The target was the DNA repair protein RadC from Weissella.

Target sequence: MEMIKSVQQLGQIMVNKIGTAVQEECWVVGLSTQMAVLIMQRVALGSVDHVDVQPRDIFRPLIAMNVYGFVLIHNHPSNNLNLSENDEKFKIQIEICSKIIQCHFLDFIVVTRQEFISQRSINRMPQISLAEVILPFTDSVGLC

Starting binder sequence: MLKDLKEQGPAYFIFPVKEDGITYIKAFRPVFDKEKGEEIENTYIFDENGNYLEAKEKIKKLL

All structures and effects described here were computed, with each design judged at its predicted interface, and none was measured.

The first round made two swaps in the binder, F to Y at positions 15 and 28, and predicted binding was enhanced. Y15 lay against target V7, R120 and S121, and Y28 against target L106 and R120, just as the phenylalanines had. Farther off, binder K61 gained a backbone hydrogen bond with target A131. The added hydroxyls made no evident contact that would explain the gain. Both swaps were kept.

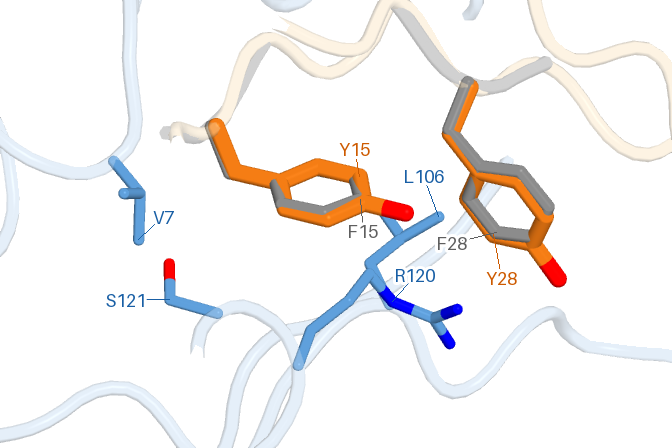
F to Y at positions 15 and 28 beside target V7, L106, R120 and S121, with old side chains gray, new ones orange and target residues blue. In every panel, a dashed line is a polar contact in that particular model; the text goes by what most predictions agree on, which may be fewer bonds.

After A to G at position 11, P to E at 16 and E to V at 38, predicted affinity stood far below that of the best design so far, and the swaps were dropped. The binder could no longer be placed reliably. A11 had rested on target Q34 and M35, and P16 on target Q8, while E38 had no stable partner. Glycine and the loss of proline both free the backbone, which may have loosened this stretch.

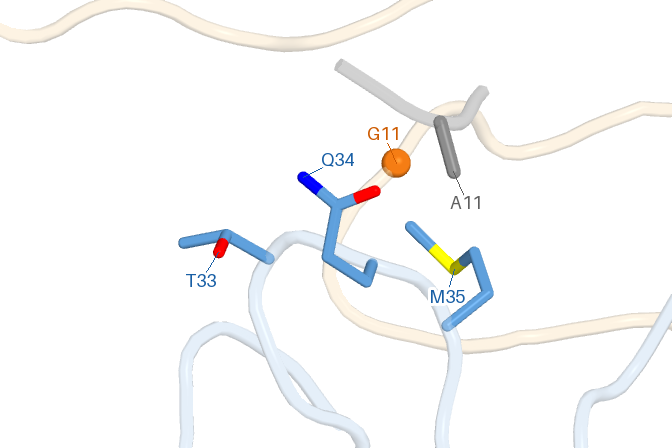
A to G at position 11, overlaid on the earlier pose, near target T33, Q34 and M35.

When K to I at position 6 and K to F at 60 were introduced, modelled binding weakened, so neither was retained. F60 replaced a lysine that sat uncomfortably near target K99 and settled against target Q127 and I128, which looked favorable in itself. However, I6 lost the lysine's glancing contact with target K5, and binder F13 came away from target M35.

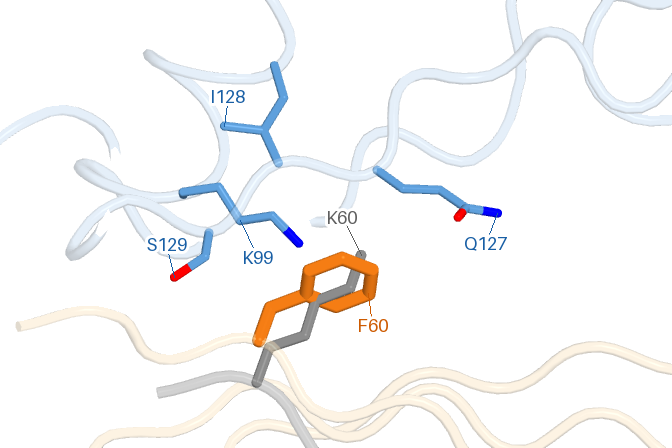
K to F at position 60, with target K99, Q127, I128 and S129.

The next round combined A to G at position 11, P to E at 16, E to V at 38 and K to F at 60. Predicted binding improved, and this became the best design so far. F60 lay along target Q127, I128 and S129. G11 only brushed the target, E16 kept the backbone hydrogen bond to target S121, and V38 made no lasting contact. Binder P10 and Y28 gained hydrogen bonds to target Q34 and R120, respectively, though binder E39 now sat near the like charge of target E95.

Only F60 separated this variant from that of the second round, so it made the difference in this background, probably by replacing charge repulsion with a broad nonpolar contact.

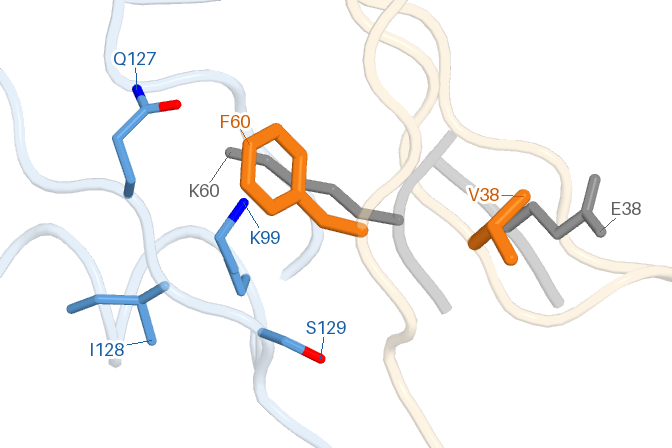
K to F at position 60 and E to V at 38, with target K99, Q127, I128 and S129.

With P to Y at position 10, G to Y at 11 and F to Q at 60, expected affinity fell sharply. No dependable complex emerged. The swaps put two bulky rings into the loop beside target T33 and Q34 and removed the ring lying on target Q127 to S129. Either change could have been responsible.

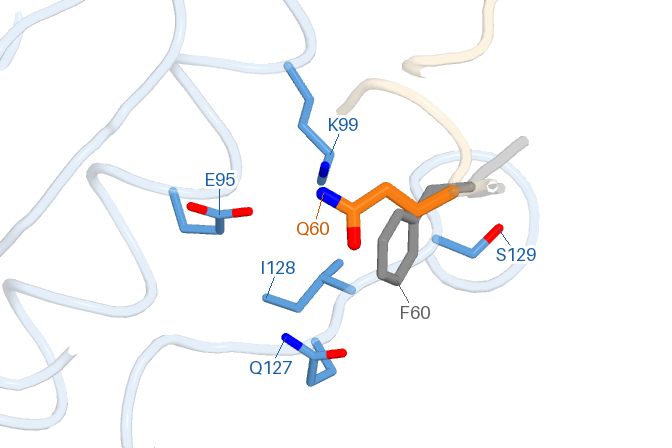
F to Q at position 60, overlaid on the earlier pose, near target K99, Q127, I128 and S129.

Once K to I at position 6 and F to L at 13 were made, the binder was predicted to grip far more loosely, and its placement became uncertain. F13 had filled a largely hydrophobic pocket formed by target V7, L31, M35, V71, L106, D107 and R120. Leucine might not fill that space, but I6 had already appeared in a weaker design and could share the blame.

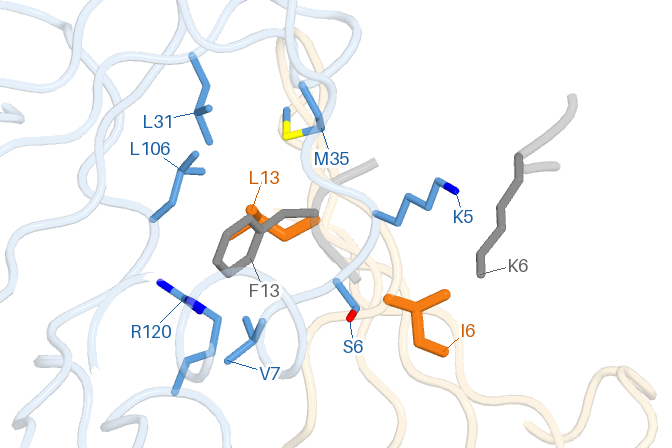
F to L at position 13 and K to I at 6, overlaid on the earlier pose, near target K5, V7, L31, M35, L106 and R120.

With K to I at position 6 and G to N at 37 applied, binding was presumably much reduced. Again the model found no convincing arrangement. K6 had only grazed target K5 and G37 had no steady partner, so the contacts did not explain a loss this large.

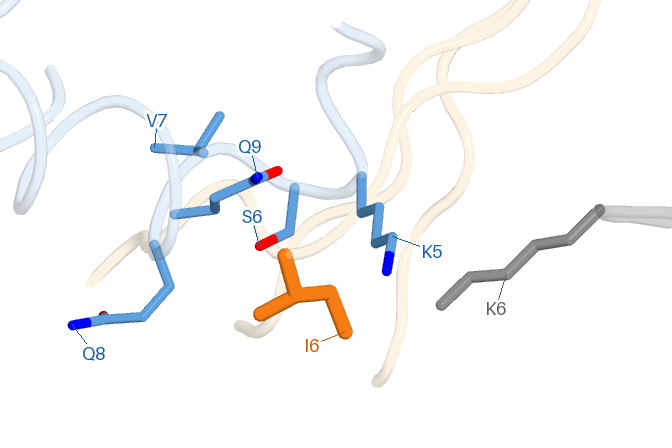
K to I at position 6, overlaid on the earlier pose, beside target K5 through Q9.

After F to L at position 32, E to A at 39 and L to F at 62, computed affinity stood below that of the best design so far. L32 still touched target Q102 and H104 but no longer C103. A39 gave up a salt bridge to target K99 and a hydrogen bond to target H104, and F62 left K99 to skim target Q102. Binder E41 picked up the salt bridge, apparently too little compensation, since Y28 also lost its hydrogen bond and F60 slipped off target Q127 and I128.

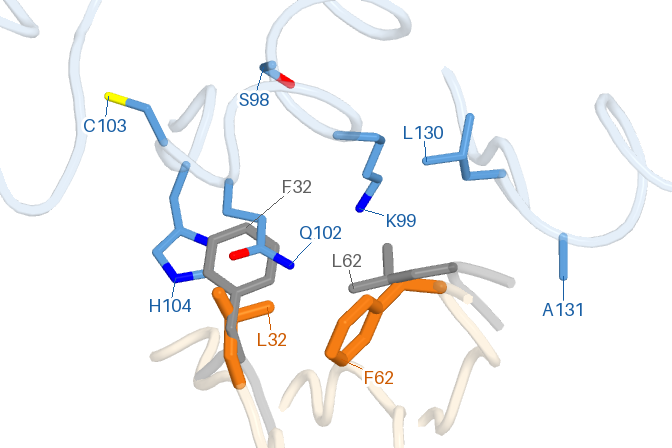
F to L at position 32 and L to F at 62, with target K99, Q102, C103, H104 and L130.

When K to Q at position 6, F to M at 32, E to Q at 39 and K to E at 58 went in together, predicted binding was greatly weakened. No binding mode could be trusted. Neutral Q39 could not form the salt bridge with target K99, M32 lacked the ring that had covered target Q102 to H104, and K58 had been hydrogen bonded to target Q127. These costs could not be separated.

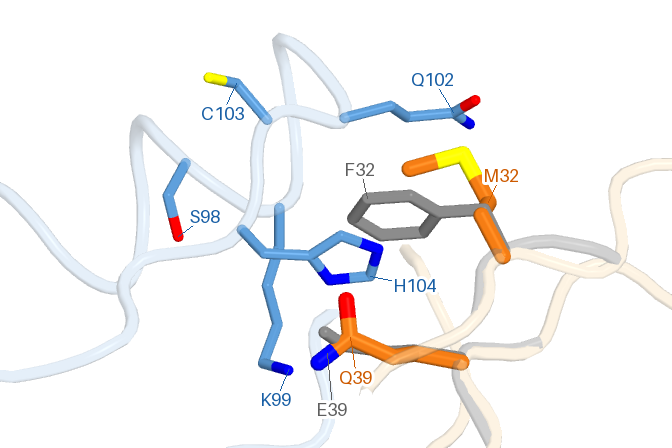
F to M at position 32 and E to Q at 39, overlaid on the earlier pose, near target K99, Q102, C103 and H104.

Under F to S at position 13, Y to W at 28, R to L at 29 and L to Q at 62, modelled binding was severely impaired, leaving no well-defined complex. Small, polar serine would leave the pocket around target V7, M35 and L106 mostly empty, which made it the leading suspect. W28 also lacked the tyrosine hydroxyl near target R120 and needed more room.

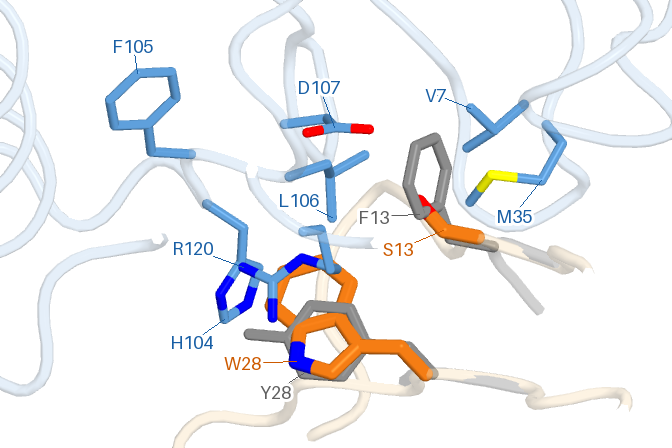
F to S at position 13 and Y to W at 28, overlaid on the earlier pose, near target V7, M35, L106 and R120.

Following V to D at position 17, R to L at 29 and E to S at 41, predicted affinity was much lower, and the binder's position was unresolved. V17 had leaned on target S121, whereas R29 only brushed target T33 and Y68, and E41 target Q127. Such light contacts explained little, although aspartate is a poor strand former and may have unsettled the binder's first strand.

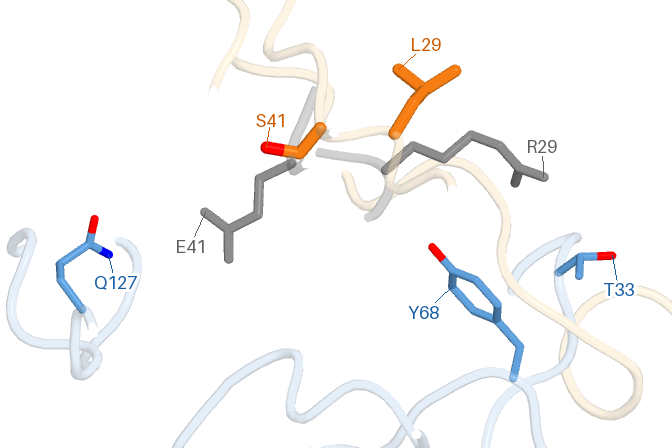
R to L at position 29 and E to S at 41, overlaid on the earlier pose, near target T33, Y68 and Q127.

Once R to S at position 29, P to D at 30 and F to Y at 32 were made, the binder was expected to hold on far more loosely. D30 kept the backbone hydrogen bonds to target Y68 and H104, and added a salt bridge to target K99 and another hydrogen bond to H104. But it lost proline's snug fit against target Y68 and L106. Y32 no longer reached target C103, S29 lost touch with the target, and binder P10 and Y28 lost their hydrogen bonds. The new polar contacts seemed a poor trade.

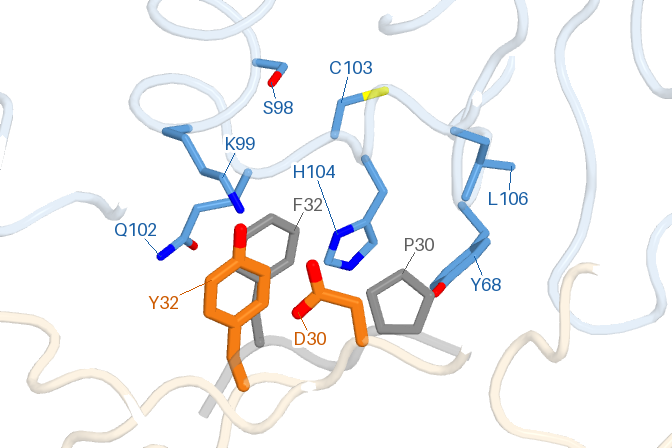
P to D at position 30 and F to Y at 32, with target Y68, K99, Q102, C103, H104 and L106.

With Y to E at position 28, F to L at 32 and F to Y at 60 applied, binding was presumably far weaker. E28 formed a salt bridge with target R120, but the ring's contact with target L106 was gone, and binder P30 left L106 too. L32 again missed target C103, and Y60 touched only target S129. Here too, a charge pair apparently could not make up for lost packing.

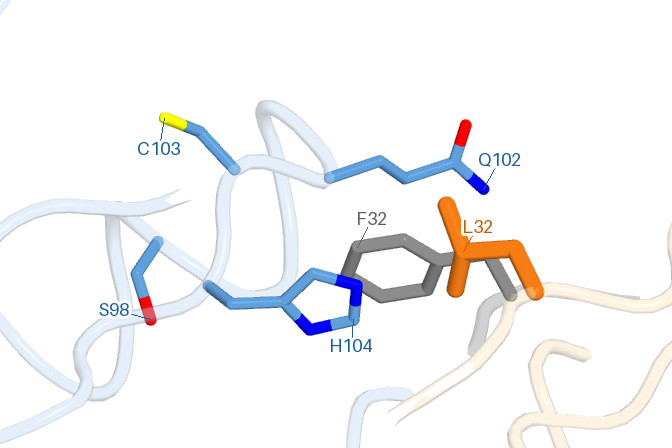
F to L at position 32, with target S98, Q102, C103 and H104.

After F to K at position 13, P to T at 30, K to F at 61 and L to M at 62, predicted affinity stood far below that of the best design so far. The binder found no credible seat. K13 would have to bury a charge in the hydrophobic pocket, close to target R120, probably at a cost that nearby target D107 could not offset. The proline against target Y68 and L106 was removed as well, so no single swap could be blamed.

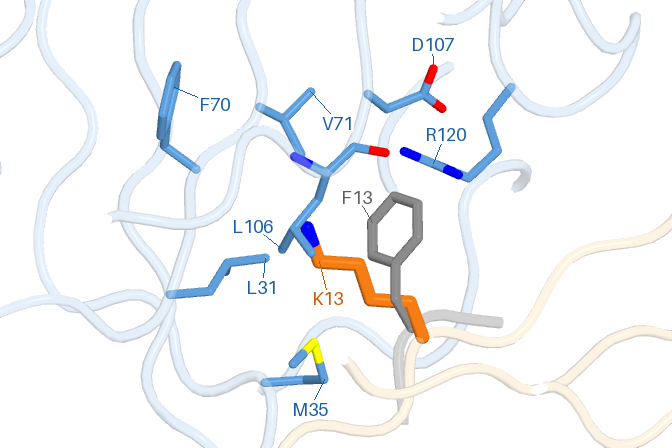
F to K at position 13, overlaid on the earlier pose, among target L31, M35, V71, L106, D107 and R120.

When Y to Q at position 15, P to S at 30, E to Y at 39 and L to I at 63 were introduced, computed binding weakened drastically. The model could not settle on a complex. The ring against target V7 and R120, the proline against target Y68 and the charge paired with target K99 all went at once, probably overshadowing the mild change beside target I134.

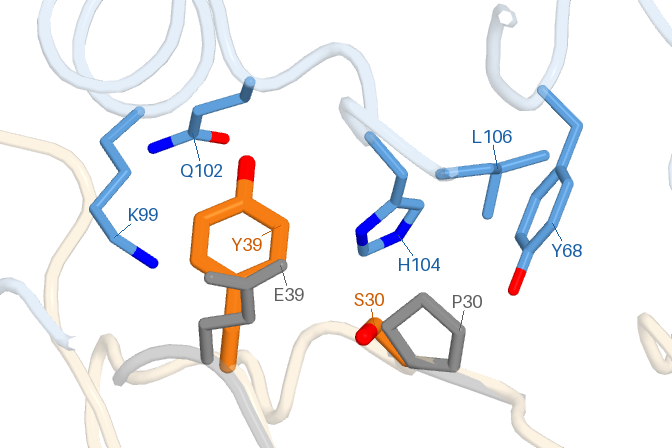
P to S at position 30 and E to Y at 39, overlaid on the earlier pose, near target Y68, K99, H104 and L106.

Under K to H at position 26, G to N at 37 and K to R at 61, predicted binding improved, and all three swaps were carried forward. R61 preserved the backbone hydrogen bonds to target S129, L130 and A131 and now also lay against A131, while binder L62 extended its contact to target Q102. H26 and N37 had no steady partners, making R61 the plausible, though unproven, source of the gain. That N37 was tolerated here also cast suspicion on I6 in the seventh round.

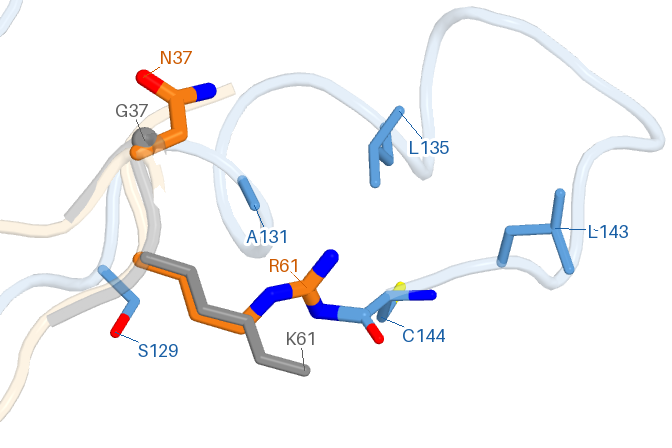
K to R at position 61 and G to N at 37, with target S129, A131, L135, L143 and C144.

With P to N at position 30, F to M at 60 and R to Y at 61, expected affinity dropped steeply. The binder's placement was again unreliable. The swaps disturbed both the patch at target Y68, H104 and L106 and the stretch from target Q127 to A131, and losing the fit at both was perhaps too much.

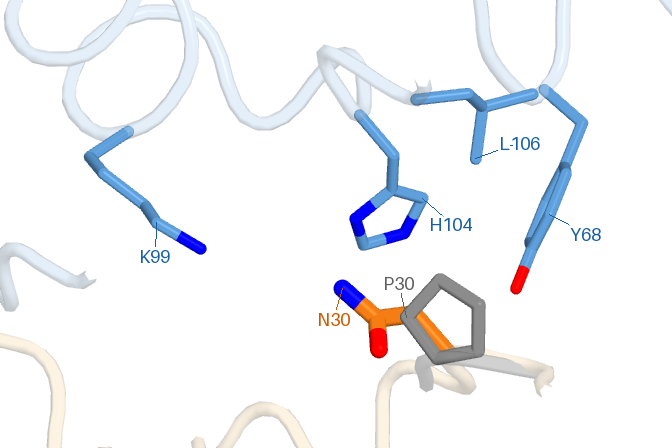
P to N at position 30, with target Y68, K99, H104 and L106.

Once F to M at position 32, E to D at 39, F to A at 60 and R to H at 61 were made, the binder was predicted to grip more loosely than the best design so far. M32 traded target C103 for K99. The shorter D39 kept the salt bridge to K99 but no longer reached target H104. A60 and H61 made only fleeting contact around target S129, the backbone hydrogen bonds from position 61 disappeared, and binder L62 came away from K99 and Q102. The binder's tail seemed to have partly peeled off.

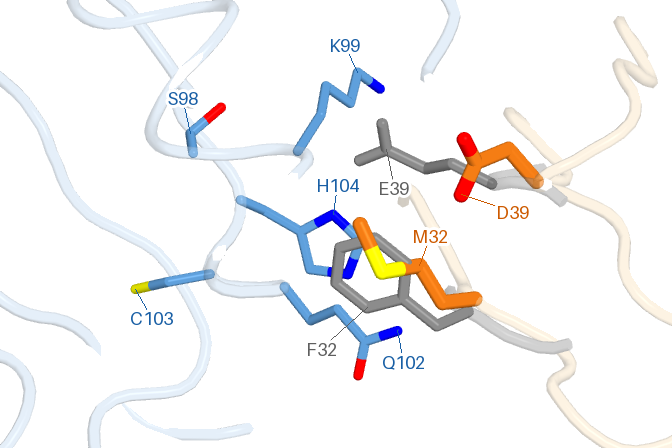
F to M at position 32 and E to D at 39, with target K99, Q102, C103 and H104.

With Y to S at position 15 and P to L at 30 applied, binding was presumably much reduced, and no trustworthy complex was obtained. Serine could not cover target V7, R120 and S121 as the ring had. Leucine kept position 30 nonpolar, but lacked the compact, rigid shape that had fitted against target Y68, H104 and L106.

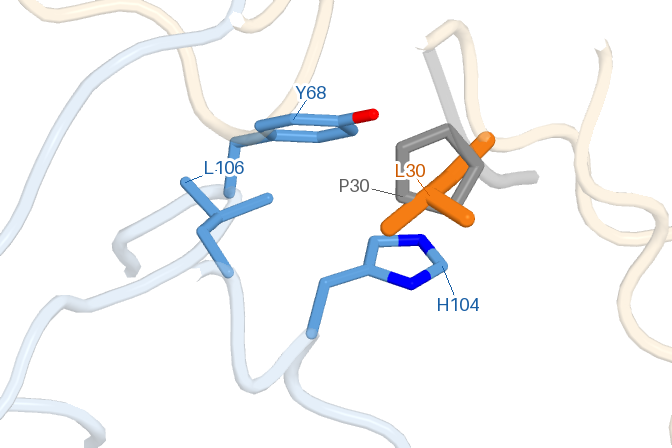
P to L at position 30, overlaid on the earlier pose, beside target Y68, H104 and L106.

The best design overall came from the sixteenth round and combined its swaps with those of the first and fourth. It was predicted to bind far better than the starting design, with a confidently modelled interface.

Final binder sequence: MLKDLKEQGPGYFIYEVKEDGITYIHAYRPVFDKEKNVEIENTYIFDENGNYLEAKEKIFRLL

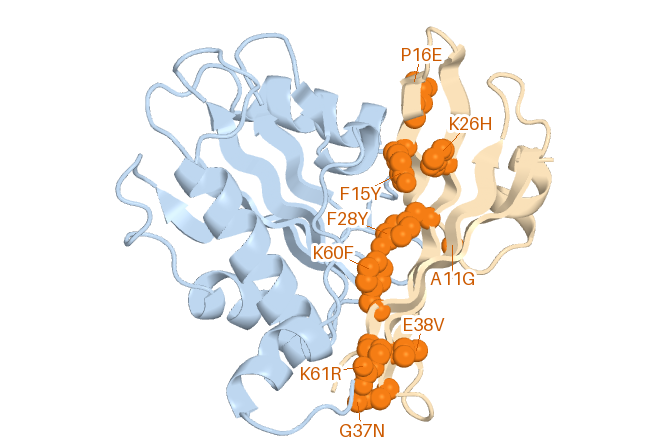
The final complex, with the target pale blue, the binder pale orange and side chains that differ from the start as orange spheres.

For this target, the predictions favored nonpolar packing supported by backbone hydrogen bonds. At the center, binder F13 filled the pocket around target V7, L31, M35, V71 and L106, flanked by tyrosines at 15 and 28 against target R120, while the backbones of binder I14 and E16 bonded to target V7 and S121. Beside target H104, the preferred binder residues were a compact proline at 30, phenylalanine at 32 and glutamate at 39, which was long enough to reach both H104 and target K99. Along target Q127 to I134, the models favored phenylalanine at 60, arginine at 61 with its backbone bonds intact, and leucines at 62 and 63.

The predictions argued against shrinking or charging the aromatic positions, replacing P30, crowding the loop at 10 and 11, or trading packing for a new salt bridge. Every design that replaced binder K6 also fared worse, for no reason visible in the contacts. Because swaps always came in groups, most of these preferences remained inferences, and the clearest was for phenylalanine over lysine at 60, in the company of G11, E16 and V38.